The target was a DUF2007 domain-containing protein from Bacillota.

Target sequence: MNCPECDSNLYDVNHPCPKCGLDLSRSAWVVIATITPPEDAVLESLIQSFGIPVRLIHSVGSVLGLAIGPLGEVKIAVPEQYAARVRQLLAAEAEERS

Starting nanobody, numbered sequentially rather than by an antibody scheme: DVQLVESGGGSVQAGGSLRLSCAASGKISSILTMGWFRQAPGKEREGVAAGITVLGRTYYADSVKGRFTVSLDNAENTVYLQMNSLKPEDTALYYCAASYQIIFSFSDADEIDYWGQGTQVTVSS

In silico complex, binder last:
């Protein structure tokens, strides 16, 4: 994944950027979608293709892969530093497809 | 910020049709879902319909499926609600709503970032 400030490769979110020192482990994560499978996997892959870290948040703890109430909904979150970029990229992608 | 301006409300007899419009202006480039809520007197505000710019999806409440159609005009930043076969129970204040999230079930007001002032729809029997 790439640092949002300097575009360097990041090892993971738990290590500060080796070039600029940005520490994503201390970031707030903002929800940018509340959706259901299988579109959660599609959107996760798309955001990852931008080089942006993404987390999937199930509304309750999963047991045997089951989601509980509102059934099947998944929240998709990104670090706050990426949020505006993600929204703009997603909006631009939708216009190209329409 | 974002401004939402509704129009097209009015009075109509049961079985009639209305078309609502909501024009968005301001910092709208990050808006990912637009749609409609409604609130009848003495009732909770409820989601009606929404269009999602990404994924090409729409949402409809069960009570309006087959009668209402939501559409988005991305070039004009406008969401429309075509309401056909109107019933007296559709009488409500209709609010345009916009969110920075992609939202599949447009029913939780807490996920909405901007609201219009509302336009009244009255359906007489």
């Amino acid at each position: 994944m790439n640092c949002p400030e300097c575009d360097s490769n990041l090892y993971d979110v738990n290590h500060p950027c080796p070039k600029c020192g940005l520490d994503l482990s201390r970031s707030a994560w903002v929800v940018i979608a509340t959706i259901t499978p299988p579109e959660d996997a599609v959107l996760e892959s798309l955001i990852q293709s931008f080089g942006i870290p993404v987390r999937l948040i199930h509304s309750v703890g999963s047991v045997l892969g089951l989601a509980i109430g509102p059934l099947g909904e998944v929240k998709i979150a990104v670090p706050e530093q990426y949020a505006a970029r993600v929204r703009q990229l997603l909006a631009a992608e939708a216009e190209e497809r329409s | 910020d974002v401004q939402l301006v509704e129009s097209g409300g009015g009075s109509v007899q049961a079985g009639g049709s209305l078309r609502l419009s909501c024009a968005a202006s301001g910092k709208i480039s990050s808006i990912l879902t637009m749609g409609w809520f409604r609130q009848a007197p003495g009732k909770e505000r409820e989601g009606v319909a929404a269009g999602i710019t990404v994924l090409g999806r729409t949402y409809y409440a069960d009570s309006v499926k087959g009668r209402f159609t939501v559409s988005l005009d991305n070039a004009e930043n406008t969401v429309y609600l075509q309401m056909n076969s109107l019933k007296p129970e559709d009488t409500a204040l209709y609010y345009c709503a916009a969110s920075y999230q992609i939202i599949f079930s447009f029913s939780d007001a807490d996920e909405i970032d901007y609201w219009g002032q509302g336009t009244q729809v009255t359906v007489s029997s």

All structures and effects on binding described here were computed, not measured.

## Mutant 1: S29N and V54L

Binder S29, in CDR1, grazed target R87, Q88 and A91, while V54, in CDR2, packed on L90 of the same helix. Predicted binding after S29N and V54L was stronger, and this mutant became the parent sequence, the basis for further edits and comparisons.

N29 remained peripheral, L54 also reached target E93 and A94, and binder Y100 lost a backbone hydrogen bond to target R87. Leucine's longer reach may have helped, but neither edit was tested alone.

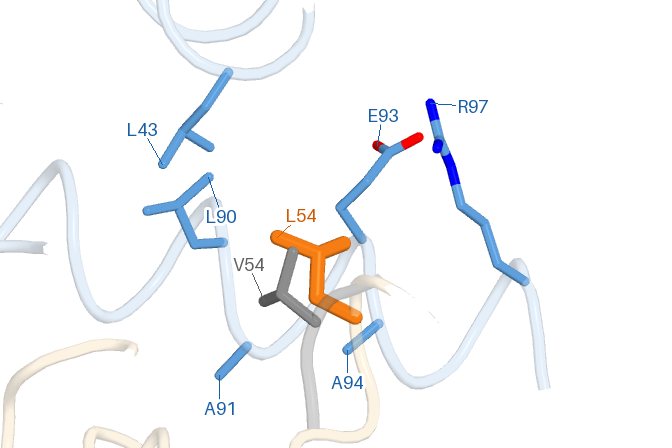
V54L near target L90, E93 and A94, with the old side chain gray, the new one orange and target residues blue. Here and below, any dashes link polar atoms that lie close in one sampled model; the text counts only contacts that most of the models share.

## Mutant 2: L32Y

Binder L32, in CDR1, packed against target R87, L90 and A91. With L32Y, predicted binding went down sharply. No reliable pose emerged, perhaps because the rigid ring could not fit where leucine met the helix.

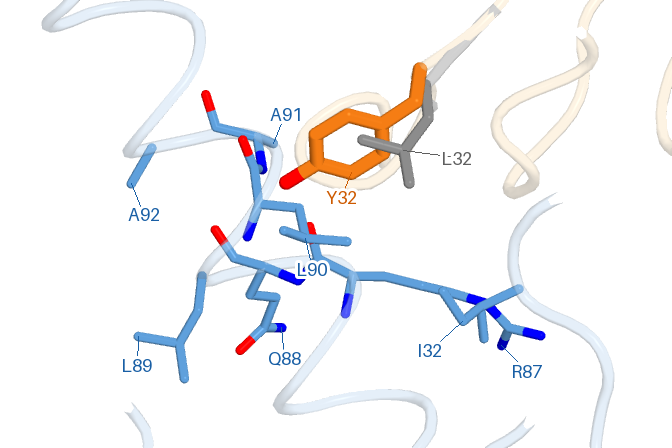
L32Y, overlaid on the parent's pose, near target R87, L90 and A91.

## Mutant 3: Q101Y

Binder Q101, in CDR3, lay against target strand residues V31 and I32 and hydrogen-bonded to T34. The Q101Y mutant's predicted affinity was far lower than the parent's. The complex could not be modelled confidently; tyrosine probably could not reproduce the fit and hydrogen bonding of glutamine's amide.

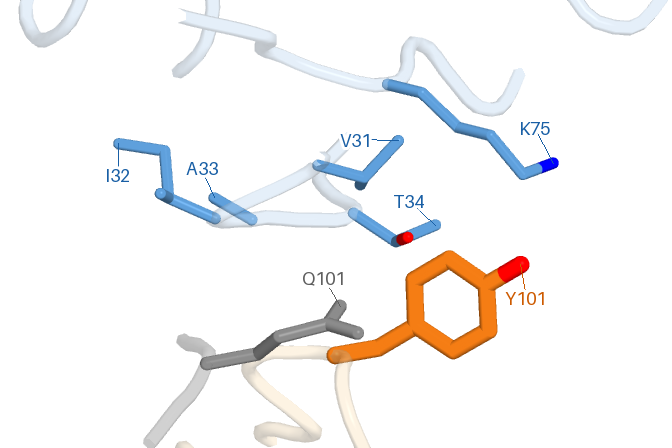
Q101Y beside target V31, I32 and T34.

## Mutant 4: R57P

Binder R57, in CDR2, formed a salt bridge with target E39. Binding after R57P was predicted to be much weaker, and the pose was uncertain. Losing the charge pair was a likely cause, though proline may also have distorted the backbone.

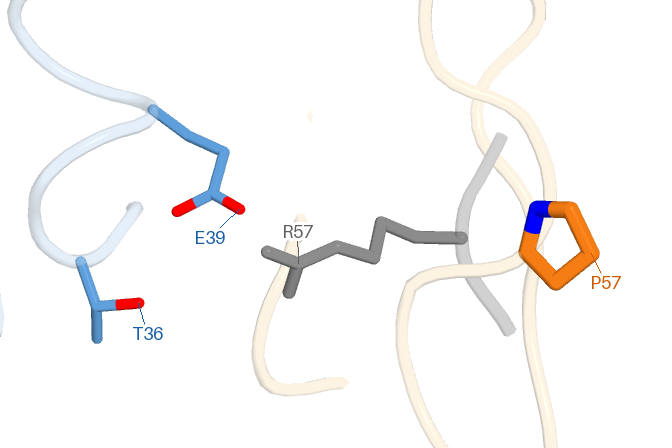
R57P near target T36 and E39.

## Mutant 5: F104Y

Binder F104, in CDR3, made a backbone-to-backbone hydrogen bond with target T34 and packed on I35, T36 and E39. When F104Y was made, predicted binding went down. Tyrosine kept all these contacts, so they did not explain the cost of its hydroxyl.

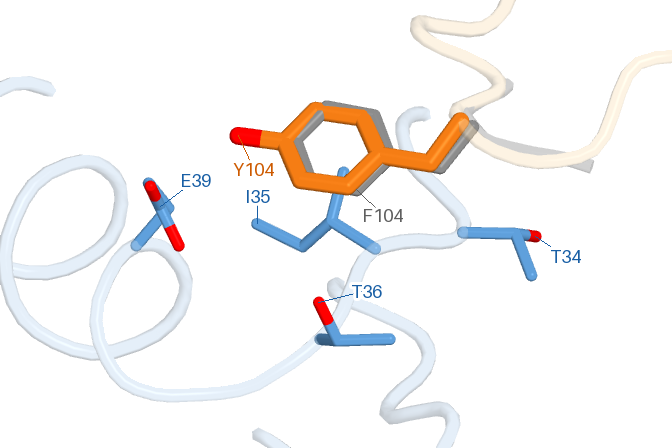
F104Y beside target T34, I35, T36 and E39.

## Mutant 6: L54P and R57G

Binder L54 rested on target L90, E93 and A94, and binder R57 paired with target E39. The double mutant's expected affinity was far below the parent's.

P54 retained only L90, and G57 made no lasting contact. Binder Y100 regained its bond to target R87, and binder E111 gained packing and a hydrogen bond with target T34. The lost helix packing and salt bridge probably outweighed these gains, although the edits could not be separated.

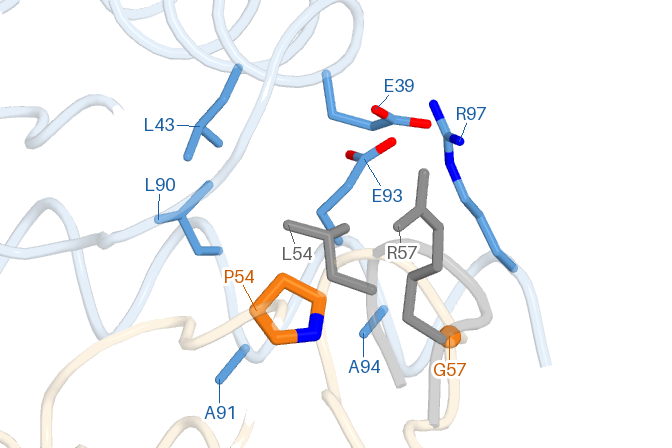
L54P and R57G near target E39, L90, E93 and A94.

## Mutant 7: F104R

Binder F104 bonded to the backbone of target T34 and covered I35, T36 and E39. Predicted binding after F104R was about the same, and the parent sequence was kept. Arginine preserved the backbone bond and the packing on I35, suggesting that an aromatic ring was dispensable here.

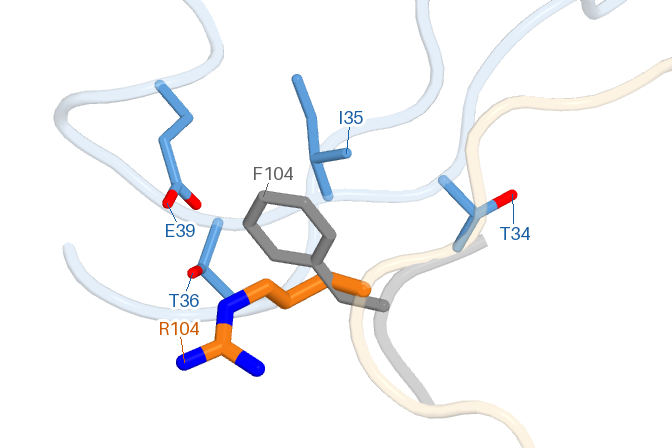
F104R alongside target T34, I35, T36 and E39.

## Mutant 8: L32I

Binder L32 sat against target R87, L90 and A91. With L32I, modelled binding fell steeply, and no dependable pose was found. Isoleucine matches leucine in size and hydrophobicity but branches nearer the backbone, so shape probably mattered.

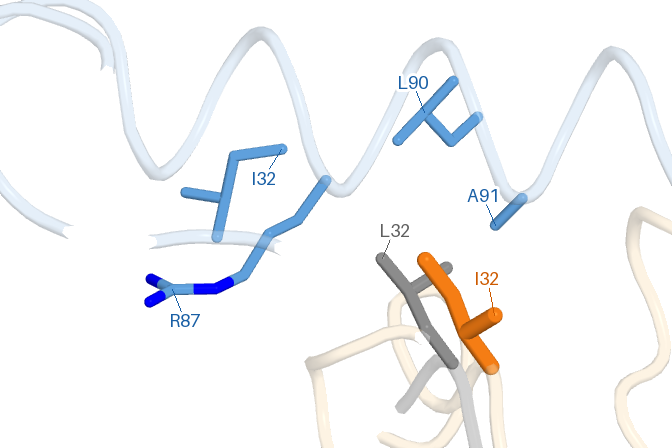
L32I near target I32, R87, L90 and A91.

## Mutant 9: L55I and F104N

Binder L55, in CDR2, packed on target E39, and binder F104 lay along target T34, I35, T36 and E39. This mutant's predicted affinity was lower than the parent's.

I55 only brushed E39. N104 kept I35 and hydrogen-bonded to T36, including its backbone, but lost the backbone bond to T34. Binder Y100 recovered its bond to target R87. Either edit could have caused the decline.

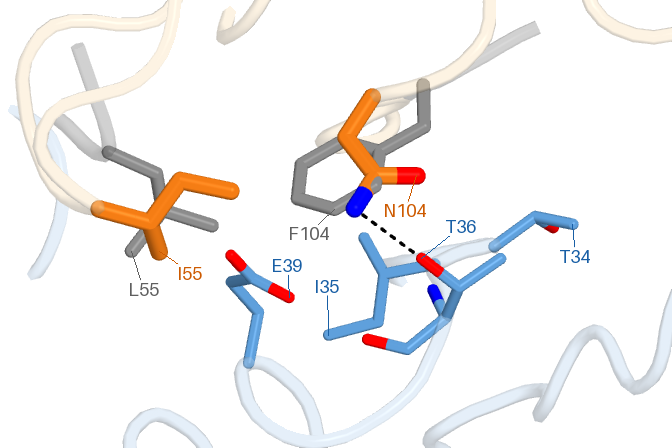
F104N and L55I near target T34, I35, T36 and E39.

## Mutant 10: L54N

Binder L54 spanned target L90, E93 and A94. Binding after L54N was computed to be weaker. Asparagine touched only A94, while binder E111 picked up packing on target T34. The small polar amide probably covered the helix less well than leucine.

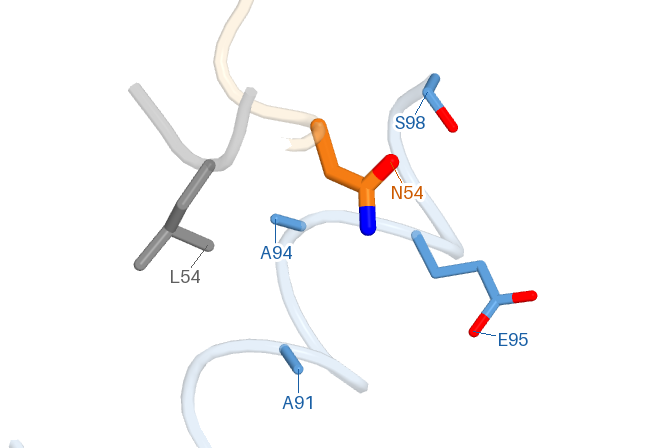
L54N near target A91, A94 and E95, with the old binder overlaid on the new pose.

## Mutant 11: S30Y

Binder S30, in CDR1, packed on target R87. When S30Y was introduced, predicted binding dropped. Tyrosine kept R87 and added Q88, so lost contact was not the explanation; its bulk may have been awkward here.

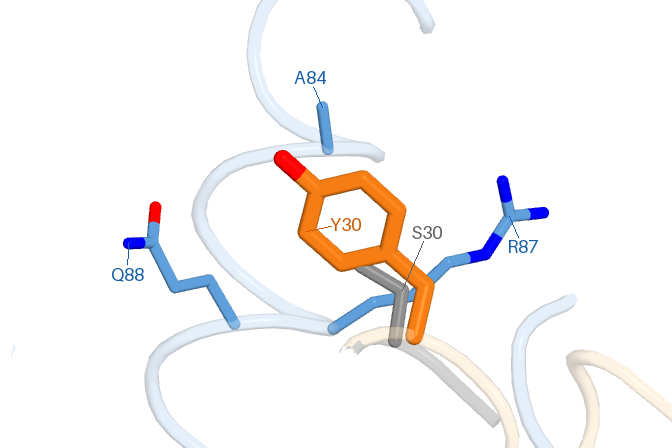
S30Y near target A84, R87 and Q88.

## Mutant 12: Q101L

Binder Q101 combined packing on target V31 and I32 with a hydrogen bond to T34. The Q101L mutant's expected affinity was much lower than the parent's.

Leucine kept only I32. Binder E111 gained a hydrogen bond to target T34, but binder L32 lost target R87. As with tyrosine, the result suggested that glutamine's amide helped seat CDR3 on the strand.

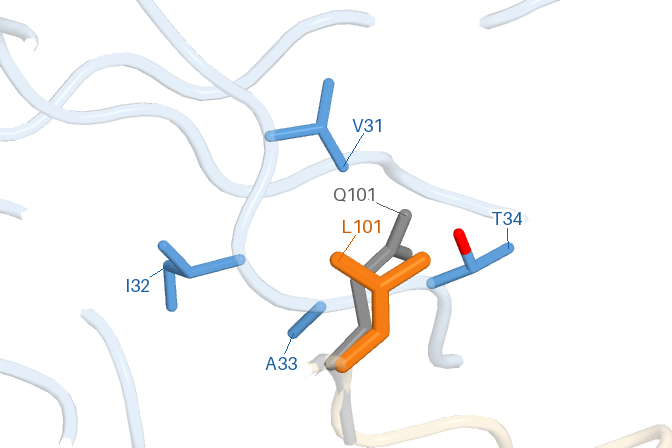
Q101L beside target V31, I32 and T34.

## Mutant 13: L55F

Binder L55 packed on target E39. Predicted binding after L55F was stronger, and this mutant became the parent sequence.

Phenylalanine kept E39 and extended to V42 on the same helix, although binder L54 lost target L90. The larger ring probably helped by burying more nonpolar surface.

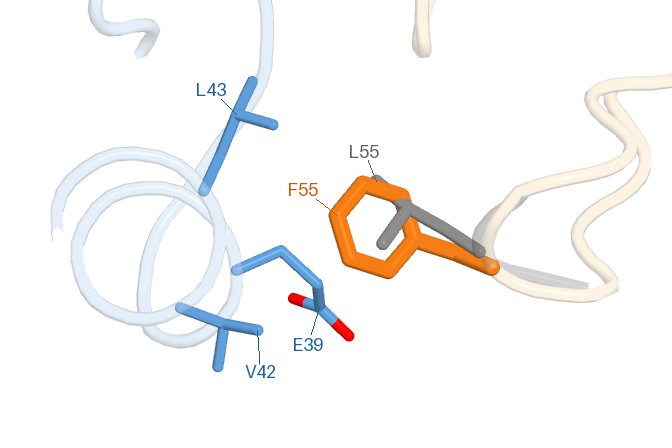
L55F near target E39, V42 and L43.

## Mutant 14: F104Y

In the new parent, binder F104 bonded to the backbone of target T34 and packed on I35 and E39. With F104Y, predicted binding went down, as it had earlier. Tyrosine retained these contacts and added T36, again leaving the decline unexplained.

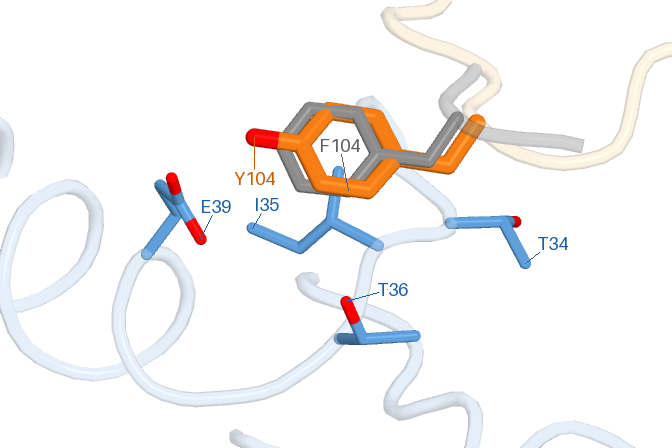
F104Y next to target T34, I35, T36 and E39.

## Mutant 15: F55D

Binder F55 covered target E39 and V42. The F55D mutant's modelled affinity was far lower than the parent's, and its pose could not be trusted. Aspartate likely gave up the nonpolar packing while placing a negative charge beside the acidic E39.

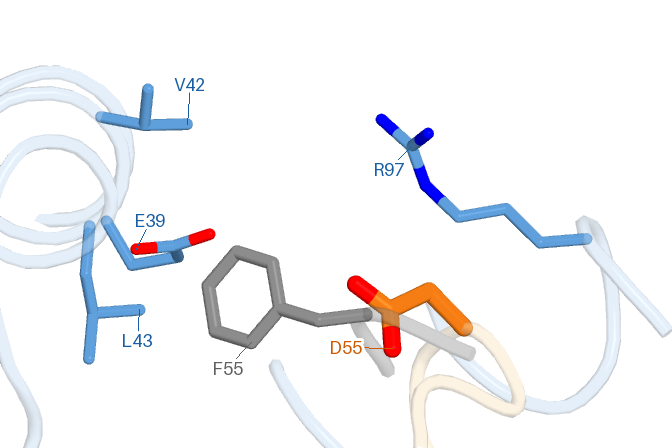
F55D near target E39, V42 and L43.

## Mutant 16: Y100L

Binder Y100, in CDR3, packed on target R87. Binding after Y100L was predicted to be stronger, making this mutant the parent sequence.

L100 kept the packing and restored the backbone hydrogen bond to R87, and binder T53 gained contact with target A94. The smaller side chain may have let the loops settle better against the helix.

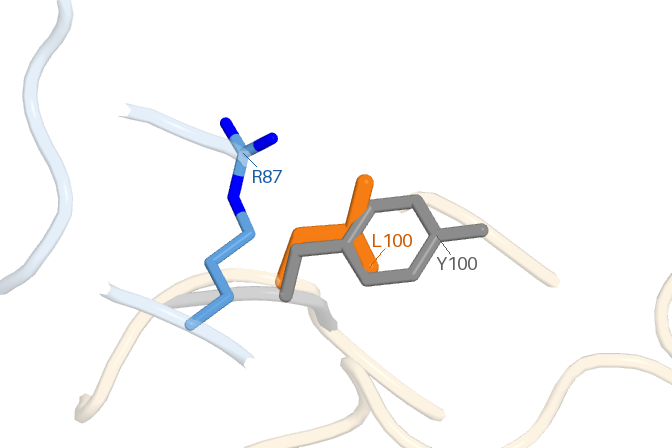
Y100L beside target R87.

## Mutant 17: S30T

Binder S30 rested against target R87. When S30T was made, predicted binding stayed roughly level, and the edit was not carried forward. Threonine also reached Q88. Together with S30Y, this suggested that the position tolerated a small increase in size but gained little from extra contact.

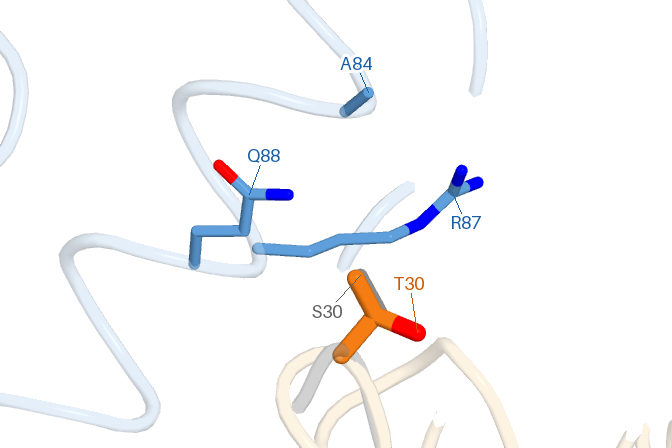
S30T near target A84, R87 and Q88.

## Mutant 18: L32V

Binder L32 still packed on target R87, L90 and A91. The L32V mutant's predicted affinity was far below the parent's.

Valine held no stable contact, binder T53 lost target A94, and binder L100 lost its bond to target R87. Leucine's particular reach and shape apparently supported the neighboring loops as well.

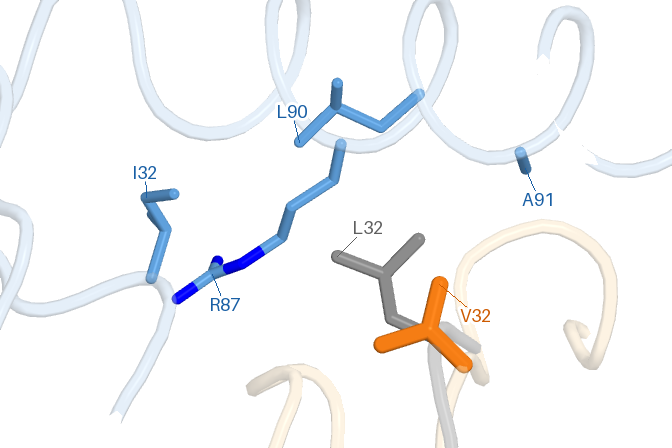
L32V near target I32, R87, L90 and A91.

## Mutant 19: L54R

Binder L54 now lay on target E93, A94 and R97. Predicted binding after L54R was weaker.

Arginine packed on L90 and E93, hydrogen-bonded to the L90 backbone and formed a salt bridge with E93, but left A94 and R97. The polar contacts may not have repaid the loss of leucine's nonpolar packing.

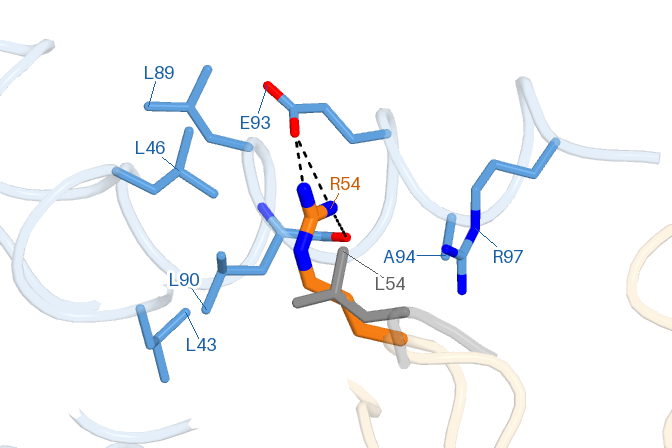
L54R among target L90, E93, A94 and R97.

## What the target wants from a binder

The best design was mutant 16, carrying S29N, V54L, L55F and Y100L. Its interface was modelled confidently, and its predicted binding was far stronger than the starting nanobody's.

Final sequence: DVQLVESGGGSVQAGGSLRLSCAASGKINSILTMGWFRQAPGKEREGVAAGITLFGRTYYADSVKGRFTVSLDNAENTVYLQMNSLKPEDTALYYCAASLQIIFSFSDADEIDYWGQGTQVTVSS

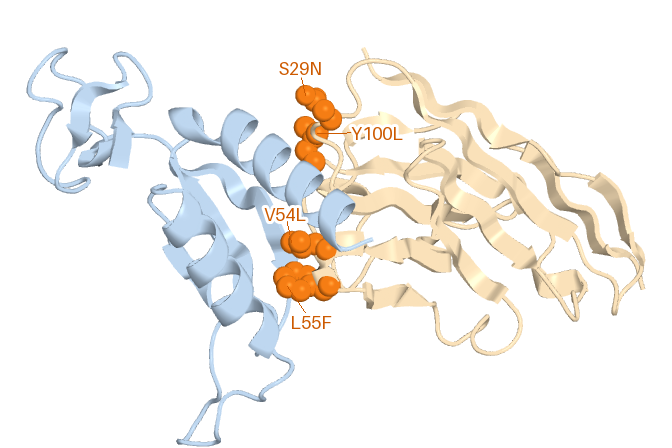
The final complex, with the target pale blue, the binder pale orange and side chains changed from the start as orange spheres.

Along the target helix from R87 to R97, the predictions favored leucine at binder positions 32, 54 and 100. Position 32 was especially strict, tolerating none of tyrosine, isoleucine or valine. At 54, asparagine and arginine fared worse, and at 30 a small side chain was preferred to tyrosine.

At the target strand, the models favored CDR3 pairing backbone to backbone with I32 and T34, through binder I102 and F104. I102, which also packed on target A33, I35 and L43, was never varied, nor was the salt bridge from binder E111 to target K75. Position 101 favored glutamine, hydrogen-bonded to target T34, over tyrosine or leucine. Position 104 accepted phenylalanine or arginine better than tyrosine.

Around target E39 and V42, the predictions favored a large nonpolar ring at binder position 55 and a positively charged arginine at 57. They argued against an acid at 55, against giving up the salt bridge at 57, and against assuming that an added contact improves a design.